The target was the Fe2OG dioxygenase domain of probable prolyl 4-hydroxylase 6 from Arabidopsis thaliana. Its binding site was made mostly of loops, with contributions from strands and helices, and the binder was an antibody Fv.

Target sequence: NGEALQILHYENGQKYDPHFDYFYDKKALELGGHRIATVLMYLSNVTKGGETVFPNWKGKTPQLKDDSWSKCAKQGYAVKPRKGDALLFFNLHLNGTTDPNSLHGSCPVIEGEKWSATRWIHV

Starting heavy and light chains: VH: QVQLVQSGAEVKKPGASVKVSCKASGYTDDDNYIHWVRQAPGQGLEWMGYIFENSYWTKYHQNFKDRVTMTRDTSISTAYMELSRLRSDDTAVYYCARDIGLTGGNHAFAYWGQGTTVTVSS VL: DIVMSQSPSSLSASVGDRVTITCKSSQSLYNGHFLGQELAWYQQKPGKSPKLLIYWASDLQSGVPDRFSGSGSGTDFTLTISSLQPEDFATYYCQQGLNGHTFGQGTKLEIK

Computed backbone of the complex, before any changes:
């Protein structure tokens, strides 16, 4: 009950603006229901940039970010891509309502390239 | 049943600023994009940028980046667009628009405000 | 910016005619994350706000008559009105939504 694994490749300078992964569209829902969760797997290290950023994150622990983080990454909670790591986040609350904290994007790759795999978990 | 109601027409002199409001109603969540689009007399549509309804994240088109500020007041479901250092060629109708909201991205504008005419003349 | 070019810039037609309007983008509008073409069509009448007709190249917006249809992929897209009605005389715009937004220059559809 999920989508096929999607491989994503970002070359130097490429990014993805903040967005939500969930669907409300009837046509998209016919492809297998709501994307309740996202598993983002990092397949490469990125020299600089390419962080996953969550601008609306209301987590309790602030991040300390030095100059190794991109300017984009400083605009929210961020995760540096490290080969072999995976990031799980929920797009919907357990009751099925949308979760604004799941807003996320991919910061521009400044040096290197980013390879990742995404699997969306459906309900 | 989404409705976007904008503030009234404005007449401004060159060098001034204008702030247009856009009040949203008729829906139960606010995780969506509010876009601003303008249209000069007799011309096509020009996208200016967006702000998320439920955050302060913004994106501005390069042509407006130095002069536009988009903000919001979530307590009254209202978004604002302020354009500074007005010139005569900023005379236009300014629209707010809500993204279709069928996915979590910004794809197409399903709901539009009625437009706010801004006239810039000496 | 992704450049959007519409053709023709104006068109004269009679009630009952089948009309087509084309839109070409400077780069592919496919978005693999959302599995769709980031292309929309709008209708605008004088003094009125634009009205969304088609999104994702071919999906009909709620409340839009089914005489309107969209097709295309990649860089080439078409809006078709299968049997023109008096209320369809308006200006039509395409719009890309893949990287920011850019509108085509518009196609004015006039009564012959």
């Amino acid at each position: 009950n999920g989508e096929a694994l999607q491989i994503l490749h970002y070359e130097n300078g490429q990014k993805y603006d903040p967005h939500f992964d969930y669907f409300y569209d009837k046509k998209a829902l016919e492809l297998g229901g709501h994307r309740i969760a996202t598993v983002l797997m990092y397949l490469s290290n990125v020299t600089k940039g390419g962080e996953t950023v969550f601008p609306n994150w209301k987590g309790k622990t602030p991040q300390l970010k030095d100059d190794s983080w991109s300017k984009c990454a400083k605009q929210g909670y961020a995760v540096k891509p490290r080969k072999g790591d995976a990031l799980l986040f929920f797009n919907l609350h357990l009751n099925g309502t949308t979760d604004p904290n799941s807003l996320h994007g991919s910061c521009p790759v400044i040096e290197g390239e980013k390879w990742s795999a995404t699997r969306w978990i459906h309900v | 049943q989404v409705q976007l109601v904008q503030s009234g027409a404005e007449v401004k002199k060159p060098g001034a600023s204008v702030k247009v409001s856009c009040k949203a109603s008729g829906y139960t969540d606010d995780d969506n994009y509010i876009h601003w689009v303008r249209q000069a007399p007799g011309q096509g549509l020009e996208w200016m940028g967006y702000i998320f309804e439920n955050s302060y994240w913004t994106k501005y088109h390069q042509n407006f980046k130095d002069r536009v500020t988009m903000t919001r007041d979530t307590s009254i479901s209202t978004a604002y667009m302020e354009l500074s250092r007005l010139r005569s060629d900023d005379t236009a109708v300014y629209y707010c628009a809500r993204d279709i909201g069928l996915t979590g991205g910004n794809h197409a504008f399903a709901y539009w405000g009625q437009g706010t005419t801004v006239t810039v003349s000496s | 910016d992704i450049v959007m070019s519409q053709s023709p810039s104006s068109l004269s037609a009679s009630v009952g005619d089948r009309v087509t309007i084309t839109c070409k983008s400077s780069q592919s509008l496919y978005n693999g994350h959302f599995l769709g073409q980031e292309l929309a069509w709008y209708q605008q009448k004088p003094g009125k706000s634009p009205k969304l007709l088609i999104y994702w190249a071919s999906d009909l917006q709620s409340g839009v008559p089914d005489r309107f249809s969209g097709s295309g992929s990649g860089t080439d897209f078409t809006l078709t009105i299968s049997s023109l009605q008096p209320e369809d005389f308006a200006t039509y715009y395409c719009q890309q939504g893949l990287n920011g937004h850019t509108f085509g220059q518009g196609t004015k559809l006039e009564i012959k």

Residues were numbered sequentially along each chain, not by an antibody scheme. All complex structures were predicted, and every effect on binding was computed from them rather than measured.

At the start, both chains gathered around the target loop containing P18, H19 and F20. Heavy F52 and W57 lay against target P18, heavy Y33 hydrogen-bonded to that proline's backbone, and heavy D31 rested on target F20. Light H33 and F34 met target H19, with light H33 also hydrogen-bonding to target H19, D21 and R35. Each step made one replacement in the best design so far, called the template.

## Step 1: light G32S

The light G32S variant was predicted to bind tighter than the starting design. In CDR-L1, the glycine had made a backbone hydrogen bond to target Q6, whereas serine only grazed target Q6 and R35. These contacts did not explain the gain, although serine is less flexible than glycine and may have steadied the loop. The variant became the template.

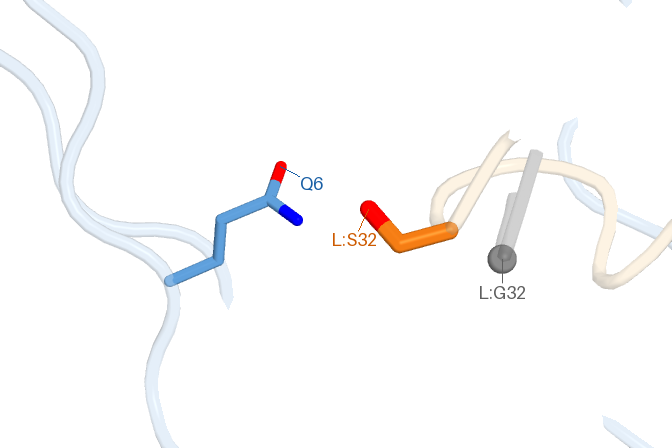
Light G32S near target Q6, with the old binder laid onto the new pose, the old residue in gray, the new one in orange and the target in blue. Dashes in these pictures mark polar contacts in a single prediction; a bond that most other predictions lack is treated as absent in the text.

## Step 2: heavy W57M

Carrying heavy W57M, the binder was expected to attach far less firmly. The CDR-H2 tryptophan had lain against target D17, P18, V53 and C72, but with methionine the binder could not be placed reliably. A slim, flexible side chain probably could not stand in for the broad, rigid indole ring. Tryptophan stayed.

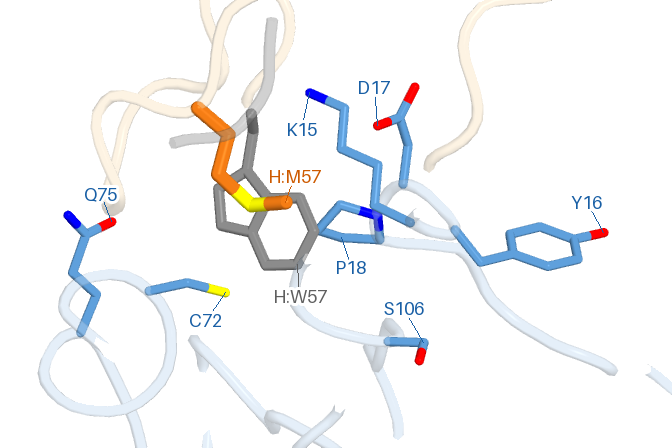
Heavy W57M among target K15, Y16, D17, P18, C72, Q75 and S106.

## Step 3: heavy G104A

Modelling heavy G104A suggested essentially unchanged binding. The CDR-H3 glycine had skimmed target P18, H19 and F20, and alanine made similarly faint contact with target P18, H19 and Y24.

Elsewhere, light F34, W56 and D59 gained contacts with target Y24, D25 and K26, respectively, while heavy L102 left target Y24 and heavy T103 lost its backbone hydrogen bond to target F20. The gains and losses may have cancelled, and the template was kept.

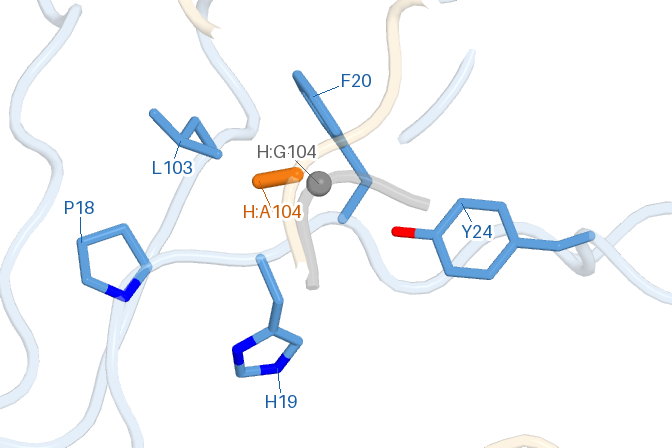
Heavy G104A beside target P18, H19, F20, Y24 and L103.

## Step 4: heavy Y50R

In the presence of heavy Y50R, predicted binding appeared about the same. The CDR-H2 tyrosine had rested on target D17 and hydrogen-bonded to it, and arginine formed a salt bridge with the same aspartate. Heavy D30 also gained a hydrogen bond to target Y22, and heavy F52 met target P55. Either long side chain seemed able to satisfy the carboxylate, one through a hydroxyl and the other through a positive charge. Tyrosine was retained.

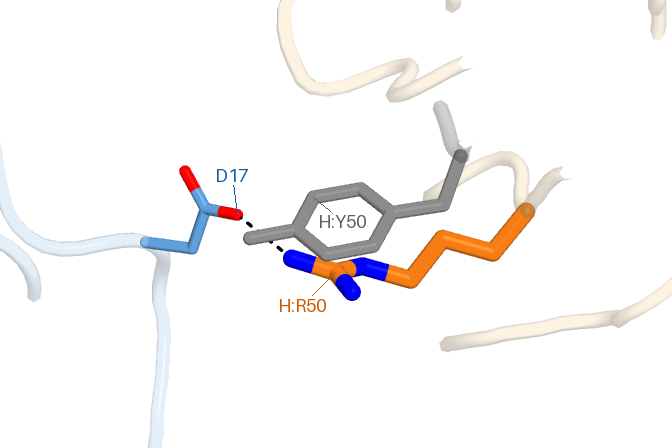
Heavy Y50R next to target D17.

## Step 5: light S32D

Light S32D was computed to reduce affinity. Serine had only brushed target Q6 and R35, while aspartate made a backbone hydrogen bond to target Q6, so the contacts did not account for the loss. One possibility was the cost of drawing a charged group partly out of water without giving it a salt bridge. Serine remained in the template.

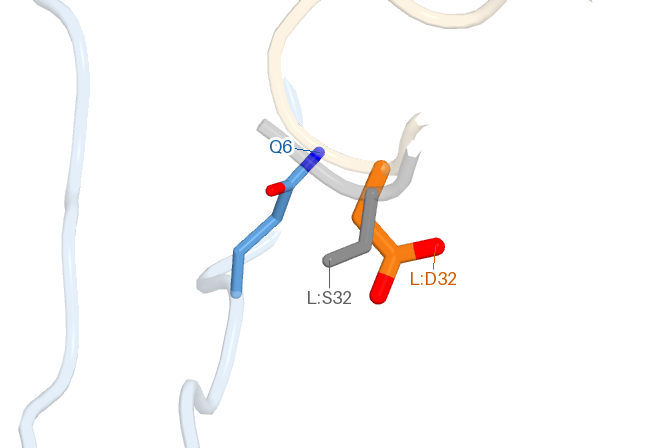
Light S32D near target Q6, with the old binder laid onto the new pose.

## Step 6: heavy L102P

The binder with heavy L102P was predicted to outbind the template. Leucine had leaned on target Y24, yet proline made no lasting contact with the target. Heavy T103 also lost its backbone hydrogen bond to target F20, while light W56 settled against target D25.

Proline restricts the backbone, so the benefit may have come from the shape of CDR-H3 rather than from any direct contact. The replacement was carried forward alongside light G32S.

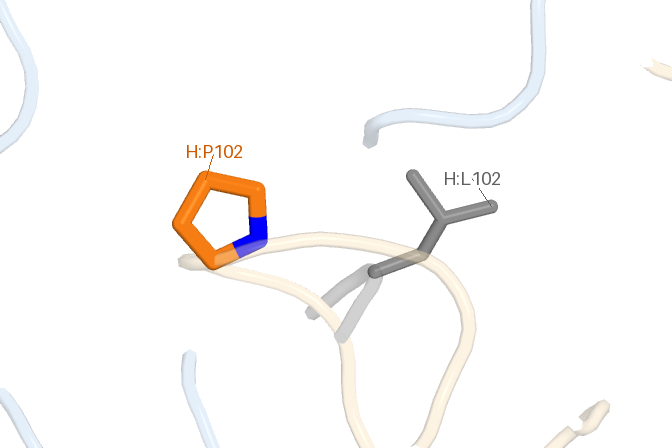
Heavy L102P, with the old binder laid onto the new pose and no target residue close enough to be drawn.

## Step 7: heavy T103S

The heavy T103S variant and the template were predicted to bind about equally. In CDR-H3, threonine had sat against target F20 and Y22. Serine, which lacks threonine's methyl group, instead made a backbone hydrogen bond to target Y24, and heavy P102 came to rest on that tyrosine too. The loop seemed to have traded one set of contacts for another of similar worth, and threonine stayed.

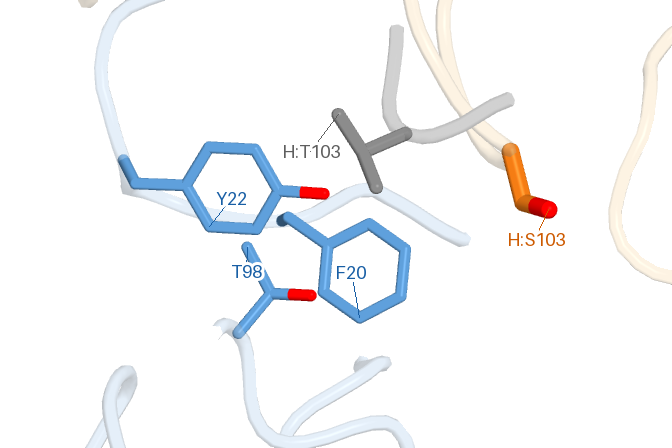
Heavy T103S with target F20, Y22 and T98.

## Step 8: light S58R

With light S58R, the modelled binder held the target less firmly. The CDR-L2 serine had scarcely reached target K27, whereas arginine brought a positive charge close to that positively charged lysine. Repulsion was the likely cause of the loss, and the replacement was dropped.

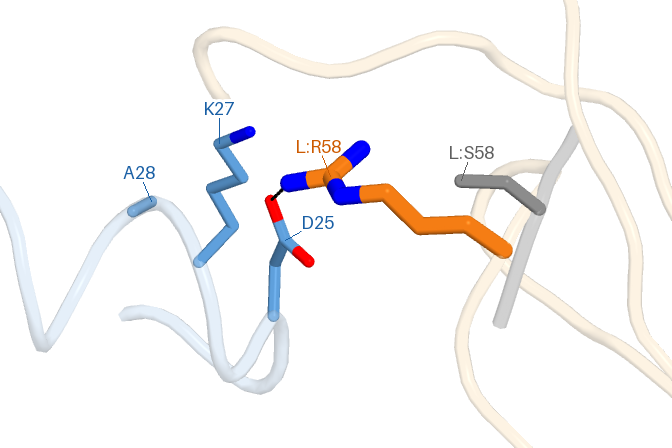
Light S58R beside target D25, K27 and A28.

## Step 9: heavy Y50N

The prediction for heavy Y50N suggested poorer binding. Tyrosine had offered target D17 both a ring surface and a hydrogen bond, while asparagine kept no stable contact with the target. Since arginine had been tolerated here, reach seemed to matter: asparagine can donate hydrogen bonds but was probably too short to deliver one. The template kept tyrosine.

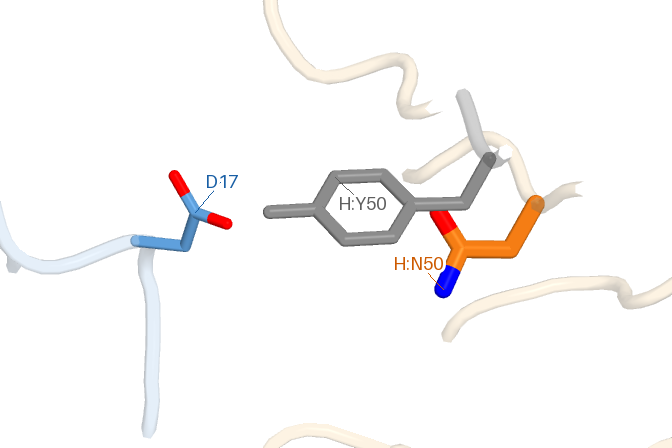
Heavy Y50N with target D17.

## Step 10: heavy W57M

When heavy W57M was made on the template containing heavy P102, computed binding appeared greatly diminished. Here tryptophan had covered target P18, P55 and Q75, and methionine again left the complex without a dependable predicted arrangement. A large loss on two templates strengthened the inference that the ring anchored the interface, and it was retained.

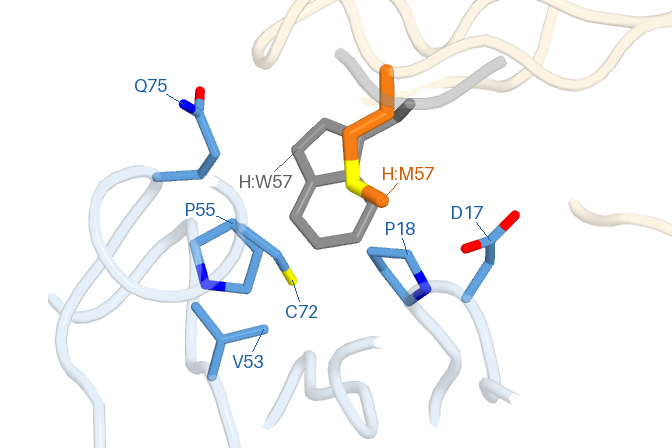
Heavy W57M near target D17, P18, V53, P55, C72 and Q75, with the variant laid onto the earlier design's pose.

## Step 11: heavy I100Y

Heavy I100Y was roughly neutral for predicted affinity. The CDR-H3 isoleucine had not consistently touched the target, whereas tyrosine lay against target Y24 and hydrogen-bonded to target D25. Heavy P102 also met target Y24, and light D59 formed a salt bridge with target K27. The contacts did not reveal why these additions brought no clear gain, and the template was unchanged.

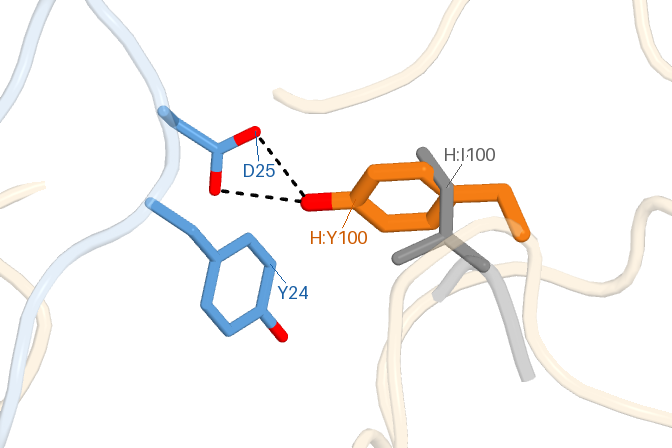
Heavy I100Y beside target Y24 and D25.

## Step 12: heavy G104W

The binder with heavy G104W roughly matched the template in predicted binding. Glycine had made only glancing contact with target Y24, while tryptophan spread over target Y24 and D25. With both alanine and tryptophan tolerated, the position seemed to have spare room but to offer little reward for filling it. Glycine was kept.

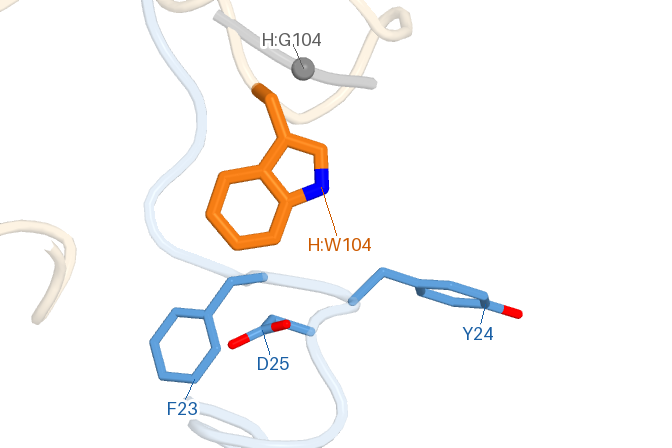
Heavy G104W with target F23, Y24 and D25.

## Step 13: light L35Y

The light L35Y variant was predicted to bind more weakly than the template. The CDR-L1 leucine had rested on target F23. Tyrosine kept that contact, reached target L31 and E3, and hydrogen-bonded to the glutamate.

Across the interface, heavy F52 moved from target P18 to F20, and heavy K59 gained a salt bridge with target D17 while nearing the like charge of target K15. The larger ring may have shifted the whole binder into a poorer fit. Leucine stayed.

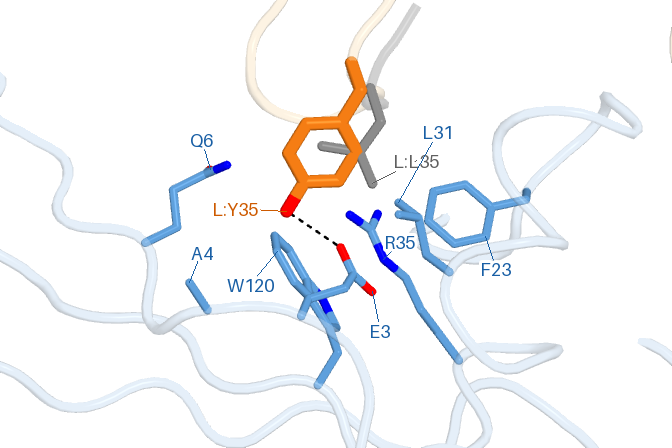
Light L35Y among target E3, Q6, F23, L31, R35 and W120.

## Step 14: light S32G

Carrying light S32G, which restored the starting residue, the binder was expected to attach less firmly. On this template, both serine and glycine made the backbone hydrogen bond to target Q6, so that bond could not explain the difference. Heavy F52 left target P18 and met target N56, heavy D31 touched target P100, and heavy K59 paired with target D17.

The outcome agreed with step 1 and with the idea that serine steadied CDR-L1. Serine was retained.

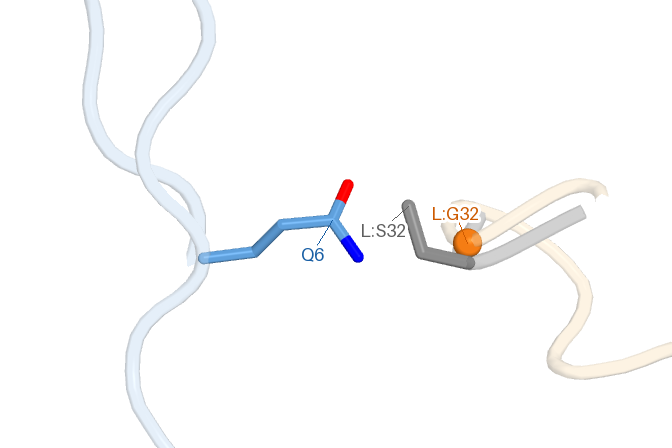
Light S32G next to target Q6.

## Step 15: heavy S55I

Modelling heavy S55I suggested much better binding. The CDR-H2 serine had made no persistent contact, whereas isoleucine nestled against target P55 and Q75. Its branched hydrocarbon side chain probably covered the proline ring and the glutamine's carbon chain in a way that a small, polar serine could not.

Its neighbours adjusted too. Heavy N54 hydrogen-bonded to target N56, heavy Y56 exchanged its packing against target Q75 for a backbone hydrogen bond, and heavy W57 left target Q75 and gained target K15. Farther away, light H33 lost contact with target Y16. This variant became the template.

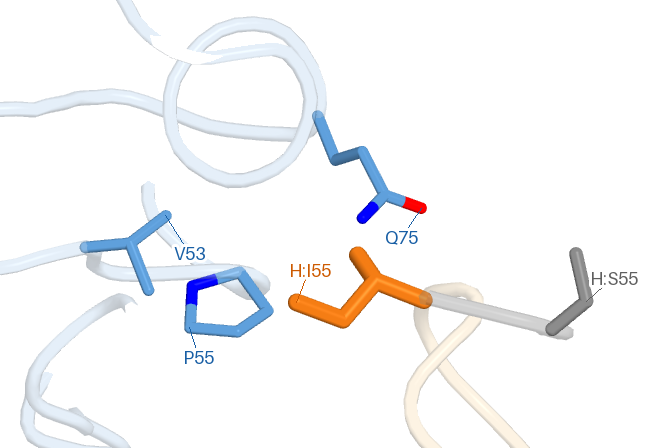
Heavy S55I near target V53, P55 and Q75, with the old binder laid onto the new pose.

## Step 16: light F34Y

In the presence of light F34Y, predicted binding appeared diminished. The CDR-L1 phenylalanine had lain against target H19, while tyrosine instead met target Y24 and hydrogen-bonded to the backbone of target F20. Light H33 lost its hydrogen bond to target H19 and gained one to target Y16.

The added hydroxyl may have drawn the loop away from target H19, at a cost that new contacts from heavy F52 to target P55 and light W56 to target K27 did not repay. Phenylalanine stayed.

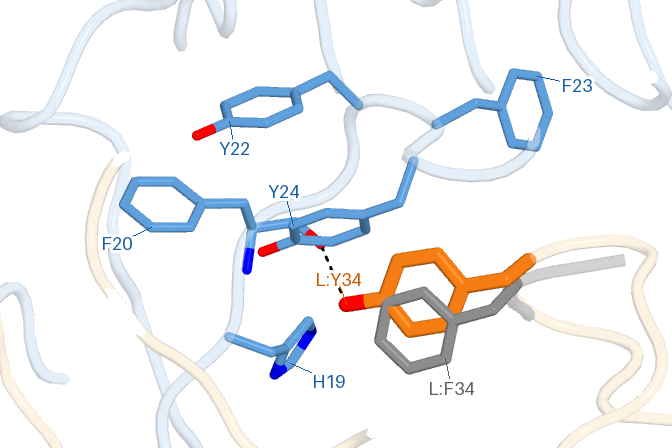
Light F34Y with target H19, F20, Y22, F23 and Y24.

## Step 17: heavy W57S

Heavy W57S was computed to reduce affinity sharply. Tryptophan had spanned target K15, Y16, D17, P18, C72, S106 and C107 and hydrogen-bonded to the aspartate, but serine maintained none of this. Heavy P102, light H33 and light L35 picked up target Y24, Y16 and E3, respectively, which was apparently too little to make up for the missing ring. The template was kept.

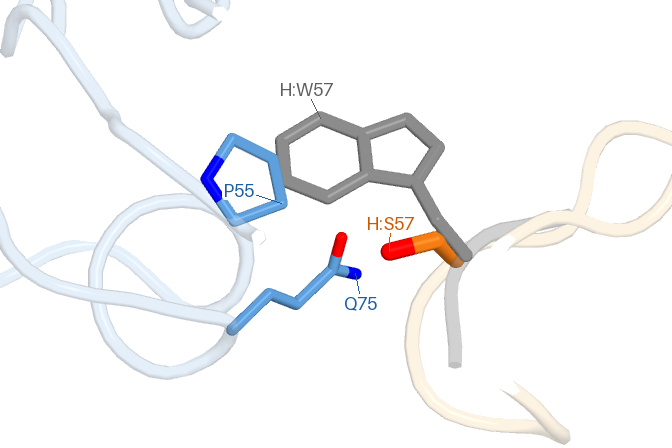
Heavy W57S near target P55 and Q75, with the old binder laid onto the new pose.

## The final design and what the target favored

The best design was light G32S + heavy L102P + heavy S55I, and it was predicted to bind far better than the start, with a confidently modelled interface.

Final heavy and light chains: VH: QVQLVQSGAEVKKPGASVKVSCKASGYTDDDNYIHWVRQAPGQGLEWMGYIFENIYWTKYHQNFKDRVTMTRDTSISTAYMELSRLRSDDTAVYYCARDIGPTGGNHAFAYWGQGTTVTVSS VL: DIVMSQSPSSLSASVGDRVTITCKSSQSLYNSHFLGQELAWYQQKPGKSPKLLIYWASDLQSGVPDRFSGSGSGTDFTLTISSLQPEDFATYYCQQGLNGHTFGQGTKLEIK

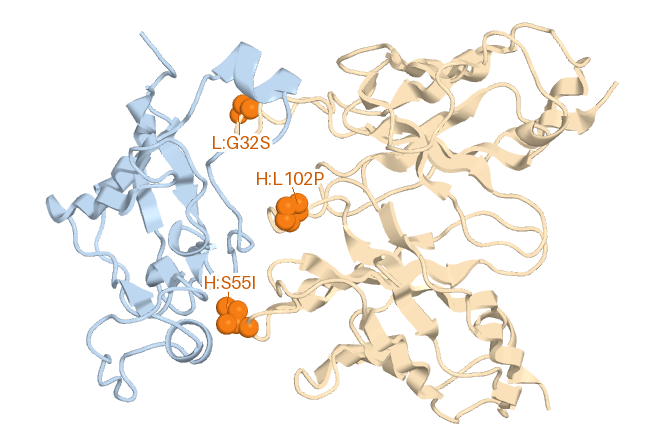
The whole final complex, with the target in pale blue, the binder in pale orange and the side chains that differ from the start as orange spheres.

The predictions favored an interface anchored by heavy CDR-H2. They called most strongly for tryptophan at heavy 57, over the target loop from K15 to P18, and for hydrophobic isoleucine at heavy 55, against target P55 and Q75. Heavy 50 appeared to need a side chain long enough to bond with target D17, either tyrosine or arginine. Heavy D31, Y33 and F52 and light H33 also lined the interface, although they were never replaced.

In CDR-L1, the predictions preferred serine at light 32, phenylalanine at light 34 against target H19, and leucine at light 35 against target F23 and L31. In CDR-H3 they favored proline at heavy 102, perhaps for loop shape, while added aromatic bulk at heavy 100 or 104 earned no clear benefit.

The changes to avoid, by these predictions, were a smaller side chain at heavy 57, a short one at heavy 50, glycine or aspartate at light 32, and a positive charge at light 58 beside target K27. Tyrosine at light 34 or 35 was also disfavored: each added a hydrogen bond, but each came with the loss of existing contacts at target H19 or P18.